Scientist: A tryptophan sits on a strand at this site, beside a proline, with several arginines in the surrounding surface. The target is a sterol carrier family protein from an unclassified Bifidobacterium.

Target: MAAIREQDISKGMAALDAWRKVADAHRREPLEARLAFSPDGLPRNTWAMAVRYSLYLLENKAPGPGVEVRVAPWGAVKILDGPKSDPHNLTPPDVIELDPDVWLRLTCGLTKWDEEKNAGRISAVGERDNLSALLPLD

Starting 75-residue minibinder: QSEEERLSPLKYRYGEIKMELSSGKTIEFVAFVDRKDPNEYQVATPDEDDYEELKKEAEEGGNEFAKRLIELLNQ

Modelled complex:
């Protein structure tokens, strides 16, 4: 299933821009405050569309079946190549699971991968468990 | 090792729900189910067009599964 429908891409882009705009006001705050950032004032649909669009950006940046990135409840995408030992992609993907605020902080560059991981905010199964090279997304 | 055992450290089971409406249209949702409380569901809101079709199916088609999905989406 696609992360976002083609007809919704404009709404997704606008939603991520709205989320980023609120996040940008906090860029100069101490790490503890940036890790706690989770805005209450945005509509649920803005959260949904921001997540879907950012997952679409991730999929475009690093296409492949190797790692499934899950952001409950809004969606998931597969990214990166499968392992060399499985050239026919018969092994199920590695999985990364994180909450929407965590994912959107990373997407917008408010926090870095290791900061969220060290805070216990990233769950992963498998060797492909670090997306720092792909972030932020714009 | 089974897929369920492999993924057991994760908080959620993940699945895609496909439903064929009486119109012949297929709509798709994603669902996340808490591994420690299988009665706790997180179901993604379908896009506006698909949501309206699902709602019509629940109200006019007598589809109990569609009615249940609408209830979950409105939690």
């Amino acid at each position: 299933m696609a992360a976002i429908r083609e007809q919704d891409i404009s709404k997704g882009m606008a939603a991520l821009d709205a989320w980023r705009k609120v996040a940008d006001a906090h860029r100069r705050e101490p790490l503890e405050a940036r890790l706690a950032f989770s805005p209450d004032g945005l509509p649920r649909n803005t959260w949904a569309m921001a997540v879907r669009y950012s997952l679409y950006l991730l999929e475009n940046k690093a296409p492949g079946p190797g790692v499934e990135v899950r952001v409950a409840p809004w969606g998931a995408v597969k990214i990166l190549d499968g392992p060399k030992s499985d050239p026919h992609n018969l092994t199920p993907p590695d999985v990364i699971e994180l909450d929407p605020d965590v994912w959107l902080r990373l997407t917008c560059g408010l926090t870095k991968w290791d900061e969220e991981k060290n805070a216990g905010r990233i769950s992963a199964v498998g060797e492909r468990d670090n997306l720092s090279a792909l972030l932020p997304l714009d | 090792q089974s897929e369920e055992e492999r993924l057991s450290p994760l908080k959620y089971r993940y699945g895609e729900i496909k439903m064929e409406l009486s119109s012949g249209k297929t709509i798709e949702f994603v669902a996340f189910v808490d591994r420690k409380d299988p009665n706790e569901y997180q179901v993604a809101t379908p896009d506006e067009d698909d949501y309206e079709e699902l709602k019509k199916e629940a109200e006019e088609g007598g589809n109990e599964f569609a009615k249940r999905l609408i209830e979950l989406l409105n939690q």

Colleague: That tryptophan is the target's W74. Every structure here is computed, and every verdict on binding comes from prediction, not measurement. Mutations are always in the binder, and the residues they contact are the target's.

Scientist: What about Y14F, P46R and L73M? Y14 lies against target E68, R70 and A76, while the other two make no lasting contact.

Colleague: The variant scores above the start and becomes the best design so far. F14 keeps the same neighbours, so the hydroxyl seems dispensable. R46 reaches target R5, despite their like charges, and its backbone hydrogen-bonds to R52. M73 grazes R44. The added contacts may help, but no mutation is isolated.

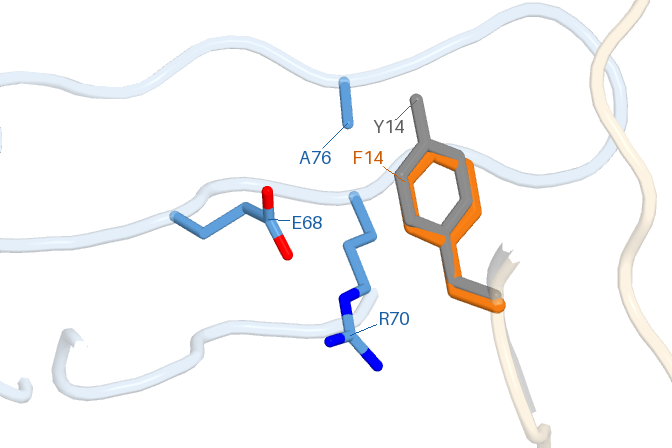
Y14F beside target E68, R70 and A76, with the old side chain gray, the new one orange and target residues blue. Each close-up shows one of several predicted models, with close polar atoms joined by dashes; some don't hold up in repeat predictions, and the text doesn't count them.

Scientist: And V30L, T45V and D47S? V30 grazes the patch around target W74, T45's backbone bonds to R52, and D47 pairs with R5 but sits near acidic D8.

Colleague: Computed binding holds about level, so none is kept. L30 settles against target G75, V45 retains the backbone bond, and S47 touches R5 without a salt bridge. Losing that attraction may be offset by escaping D8's repulsion.

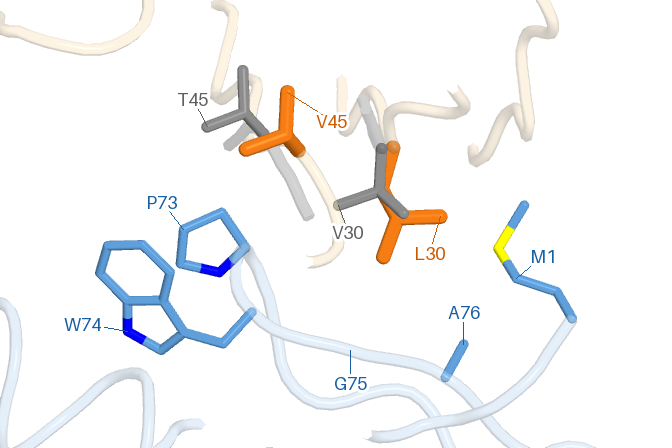
V30L and T45V near target M1 and P73 to A76.

Scientist: Suppose we take V30T, A44Y, T45A and M73L. A44 rests on target P73 and W74, T45 bonds to R52, and V30 and M73 make only glancing contacts.

Colleague: That is a poorer predicted binder. Y44 adds a hydrogen bond to target R44, but A45 loses the R52 bond, L73 loses contact and T30 remains peripheral. The tyrosine's bulk may nudge the binder's strand out of place.

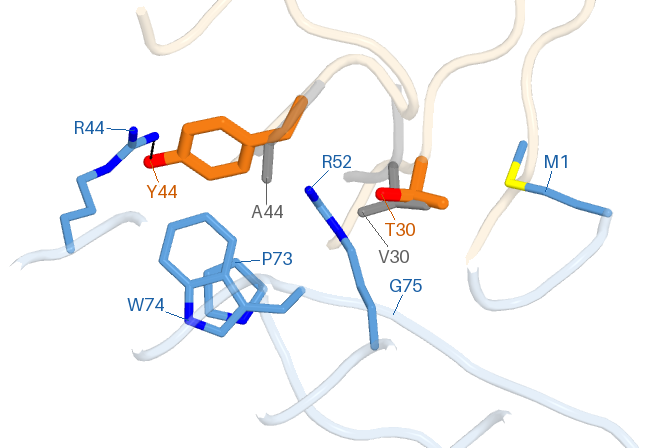
A44Y and V30T near target R44, R52, P73 and W74.

Scientist: How do R6G, V30H, F32T and E48I fare? R6 bonds to target P93's backbone, V30 skims W74, F32 covers R70, A72 and P73, and E48 bonds to N45.

Colleague: They score far below the best design so far, with no reliable placement of the binder. Removing an aromatic cover and hydrogen-bonding side chains together could explain it.

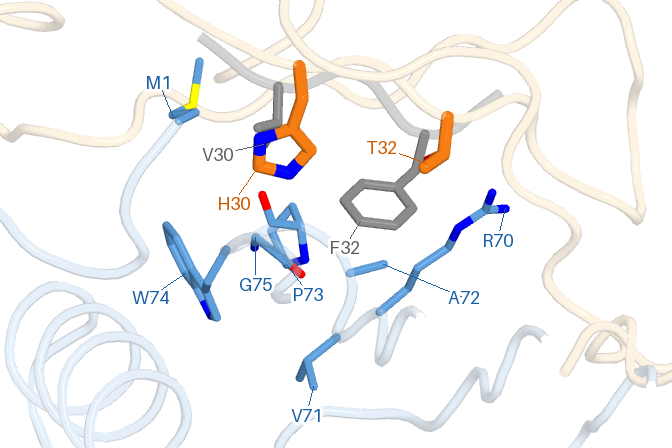
F32T and V30H overlaid on the earlier pose, near target R70 to G75.

Scientist: What of F29Y, V30L, D47S and E48D? F29 brushes target M1, V30 brushes G75, D47 pairs with R5, and E48 bonds to N45.

Colleague: Computed binding goes up, and all four carry forward into the best design so far. D48 keeps target N45 and adds salt bridges to the target's K11 and R52, while binder D49 gains a bond to Q7. L30 meets G75, S47 touches R5, and Y29 makes no lasting contact. V30L and D47S appeared in the level variant, so I suspect the shorter acid fits this basic patch, though that isn't isolated.

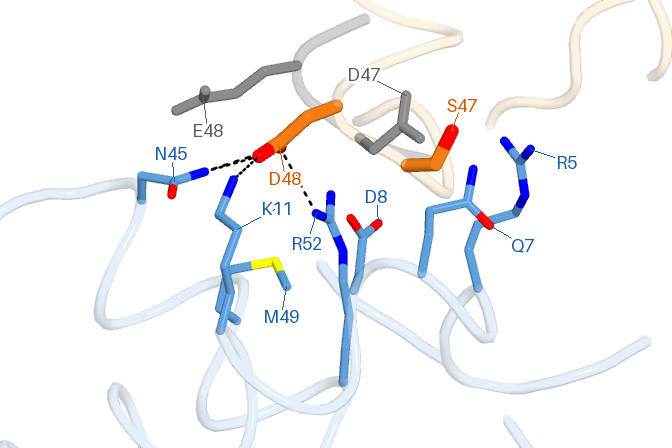
D47S and E48D among target R5, D8, K11, N45 and R52.

Scientist: From there, take F32I, R46L, M73E and Q75Y. F32 covers target R70 to P73, R46 touches M1 and bonds to R52 and A76, M73's backbone bonds to R44, and Q75 grazes R44.

Colleague: These are predicted to destabilize the complex greatly. The binder shifts: E73 pairs with target R5 and Y75 meets R44, but I32 misses R70, L46 loses its bonds, and binder D48 loses its R52 salt bridge. The new contacts apparently cannot replace the old.

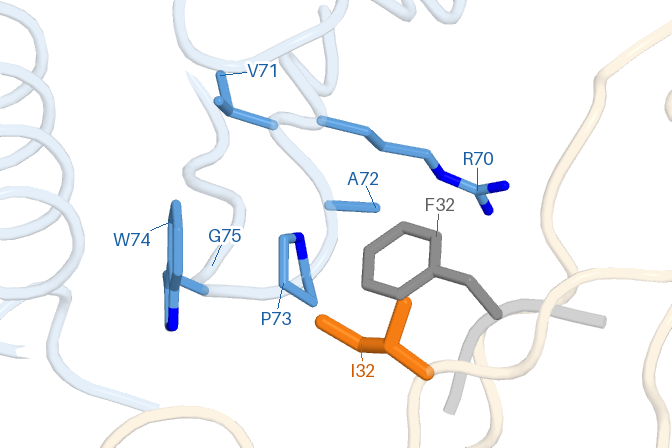
F32I against target R70 to G75.

Scientist: And P9M, Y12V and S47E? P9 touches target V125, Y12 lies on A72 and E97 with a backbone bond to E97, and S47 touches R5.

Colleague: Computed binding falls steeply, leaving no trustworthy pose. Losing proline's rigidity and tyrosine's broad surface may loosen the binder's first loop and strand.

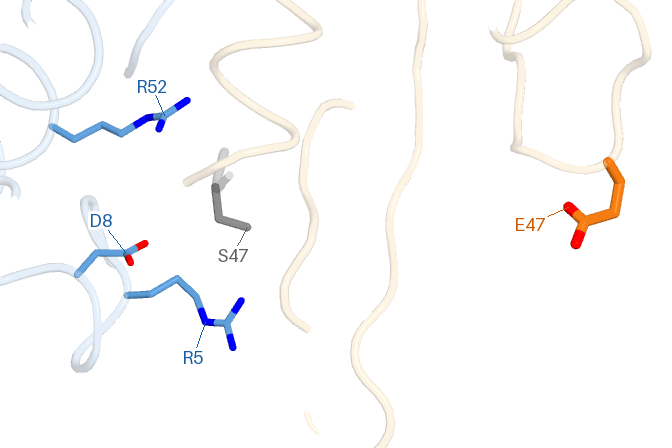
S47E overlaid on the earlier pose, near target R5, D8 and R52.

Scientist: Consider E28R, L30F and R46K. E28 and R46 touch target M1, R46 also bonds to R52 and A76, and L30 sits on G75.

Colleague: It is a much poorer predicted binder. R28 and K46 make no lasting contact, and F30 only grazes target P73. Positive charge alone may not suffice at 46, or the larger ring may push the sheet away.

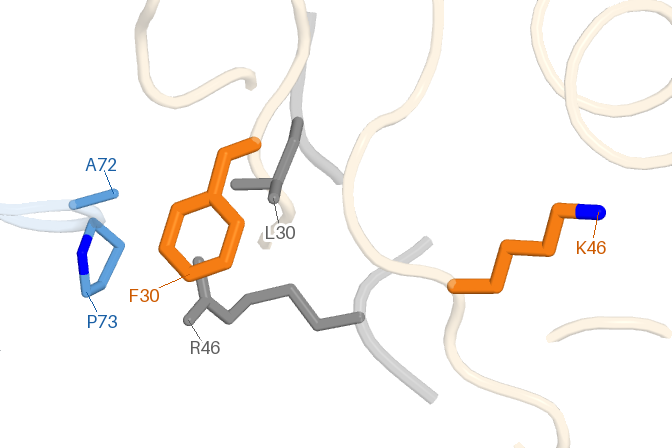
L30F and R46K near target A72 and P73, with the old binder overlaid on the new pose.

Scientist: What about L30V, R46P, S47D and D49E? L30 meets target G75, R46 bonds to R52 and A76, S47 touches R5, and D49 pairs with R5 and bonds to Q7.

Colleague: The variant scores far lower, and its placement is uncertain. Three mutations restore starting residues, so context seems to matter: the loop may no longer present binder D48 and its neighbour to the target's charges.

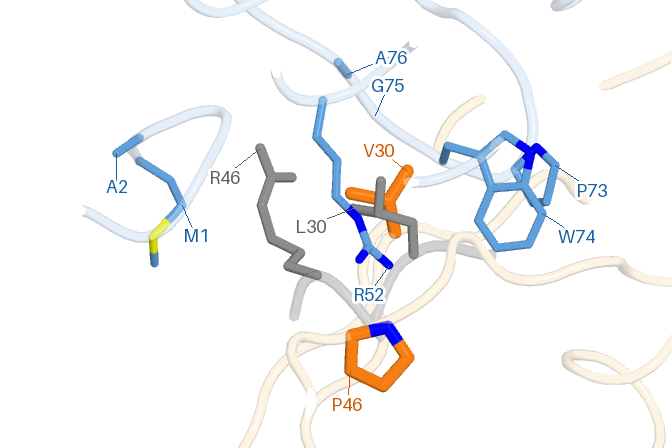
R46P and L30V overlaid on the earlier pose, near target M1, R52, G75 and A76.

Scientist: Take F32M, A44I, R46V and M73Q. F32 and A44 share target P73, R46 bonds to R52 and A76, and M73 bonds to R44.

Colleague: Computed binding drops sharply, with no dependable pose. Methionine lacks the flat ring, isoleucine may crowd target W74, and valine lacks arginine's reach. Any could contribute.

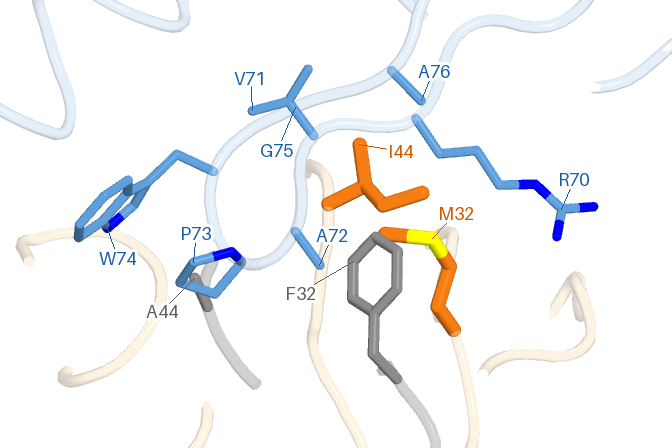
F32M and A44I beside target R70 to A76.

Scientist: And F14W, F32D, V43Y and M73Y? Both phenylalanines lie on target R70, V43 brushes P73, and M73 bonds to R44.

Colleague: This scores far below the best design so far, without a credible docked arrangement. Aspartate might seem to suit target R70, but it probably sits poorly on nonpolar A72 and P73. The three larger rings may also crowd.

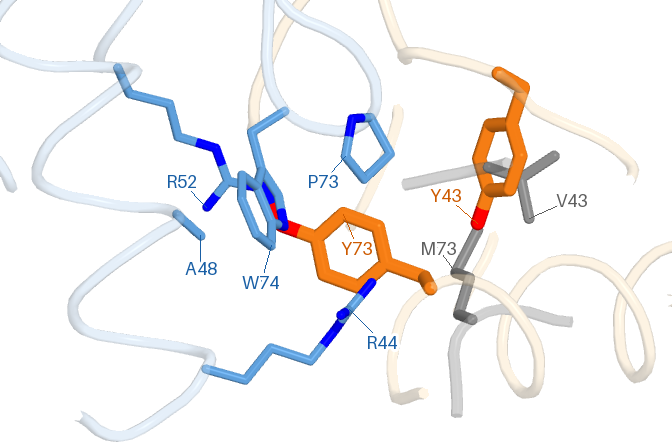
M73Y and V43Y near target R44, R52, P73 and W74.

Scientist: How about Q42V, T45Y, S47I and M73Y? These positions contact target P73, R52, R5 and R44, respectively.

Colleague: They are predicted to destabilize the complex severely. V42 and Y73 keep their contacts. Y45 spreads over target M1, A3 and R52 but loses the backbone bond, and I47 leaves R5. Binder L7 also lifts off V95 and V125, so added bulk may tilt the whole binder.

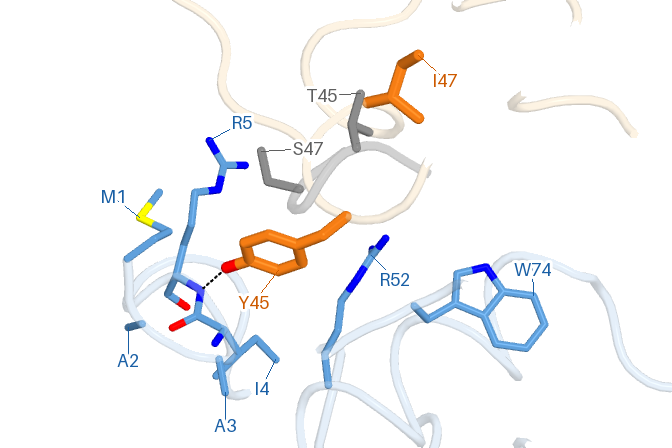
T45Y and S47I near target M1 to R5, R52 and W74.

Scientist: What happens with L30R, A44I and S47G? L30 sits on target G75, A44 on P73 and W74, and S47 on R5.

Colleague: Computed binding goes down a long way. R30 gains a salt bridge to target E68, yet I44 and G47 make only faint contacts, and binder R46 loses its A76 bond. Close fit here may matter more than an extra charge pair.

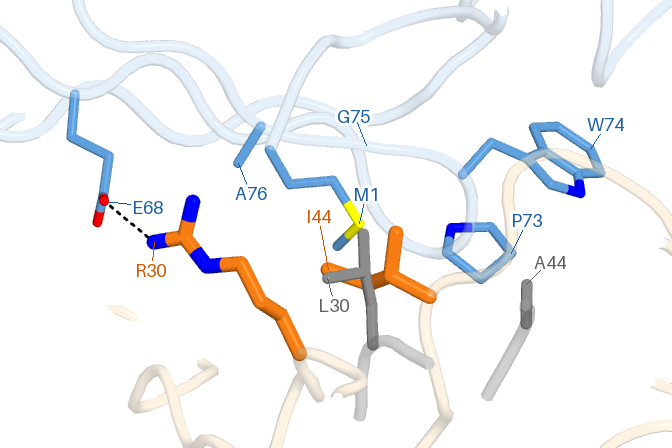
L30R and A44I near target E68 and P73 to A76.

Scientist: And R6V, E16N and D48N? R6 bonds to target P93, E16 sits near like-charged E68, and D48 pairs with the target's K11 and R52.

Colleague: That makes a poorer predicted binder. N16 removes the repulsion and touches target M1, but V6 loses contact. N48 hydrogen-bonds to N45 and R52 without salt bridges. This fits a role for charge at 48, though the binder's first helix also loses contacts.

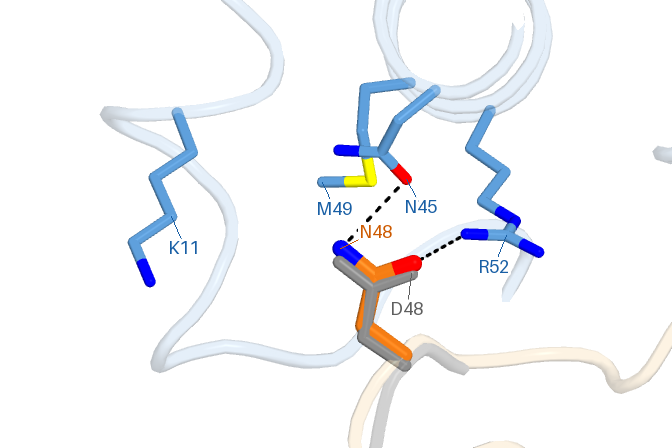
D48N among target K11, N45, M49 and R52.

Scientist: Consider K11E, F14M and E28D. The binder's K11 bonds through its backbone to target E97, F14 lies on R70 and A76, and E28 touches M1.

Colleague: It scores below the best design so far. M14 keeps its neighbours, while D28 loses target M1. E11 retains the backbone bond but puts an acid beside E97 and D99, a repulsion that may explain binder L7 leaving V95 and V125.

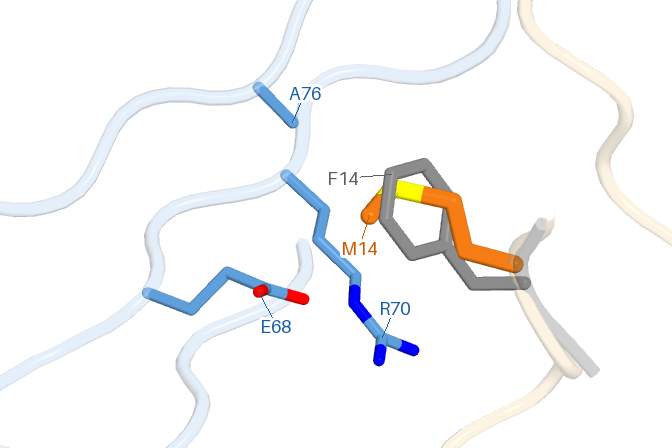
F14M beside target E68, R70 and A76.

Scientist: What of L10E, F14Y, E16F and V43L? L10 nestles among target V95, E97 and S123 to V125, F14 lies on R70, E16 is near E68, and V43 grazes P73.

Colleague: The variant is a far poorer predicted binder, with no settled pose. Tyrosine at 14 docked in the starting design, so I suspect L10E more: it puts a charge into a largely nonpolar patch beside an acid.

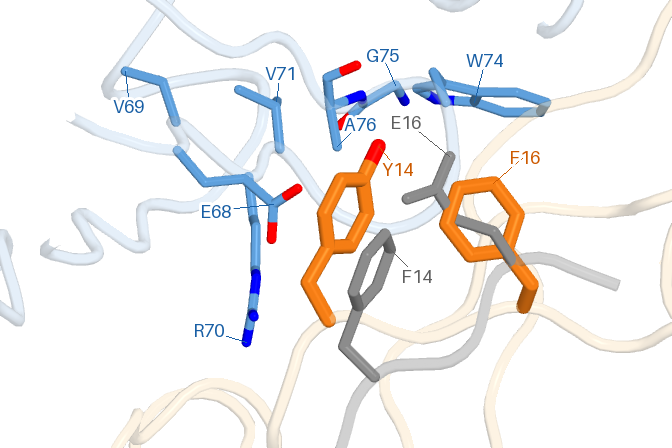
F14Y and E16F overlaid on the earlier pose, near target E68, R70 and A76.

Scientist: And P9N, K18R, S47E and M73L? P9 touches target V125, K18 has no lasting contact, S47 touches R5, and M73 bonds to R44.

Colleague: Computed binding goes down heavily. E47 forms a salt bridge with target R5, but N9, R18 and L73 hold nothing, and binder D48 and D49 lose their bonds to N45 and Q7. A third consecutive acid may disturb its neighbours.

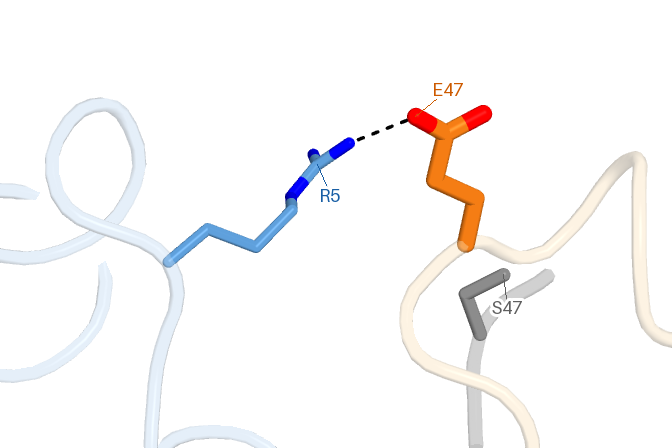
S47E beside target R5, with the old binder overlaid on the new pose.

Scientist: Which design comes out best overall?

Colleague: The one carrying Y14F, F29Y, V30L, P46R, D47S, E48D and L73M. It scores far above the start, with a confidently predicted interface.

Final design: QSEEERLSPLKYRFGEIKMELSSGKTIEYLAFVDRKDPNEYQVATRSDDDYEELKKEAEEGGNEFAKRLIELMNQ

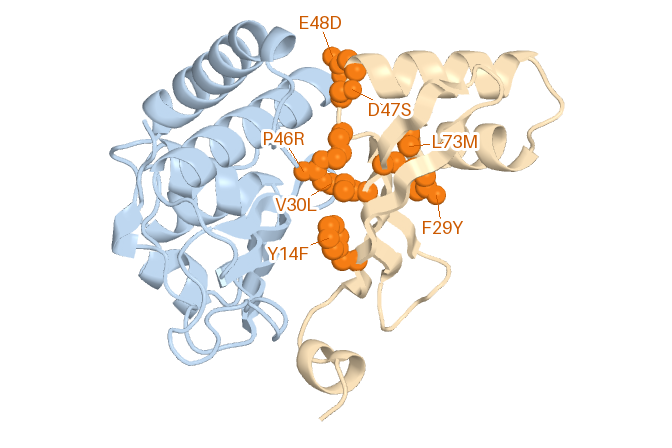
The final complex, with the target pale blue, the binder pale orange and side chains changed from the start as orange spheres.

Scientist: So what does this target want?

Colleague: The predictions favor nonpolar binder residues L7, P9 and L10 against target V95 and V125, with R6 bonding to P93. They favor aromatics at binder 12, 14 and 32 over the target's R70 to A76 stretch, leucine at 30, and a small residue at 44 against W74. Next come backbone bonds from binder 45 and 46 to target R52, with arginine at 46 and serine at 47. Aspartates at 48 and 49 face the target's K11, R52 and R5, and methionine at 73 meets R44.

They disfavor acids at binder 10, 11 or 32, bulk at 44 or 45, and new salt bridges that cost existing contacts. Because the mutations come in groups, each preference remains an inference.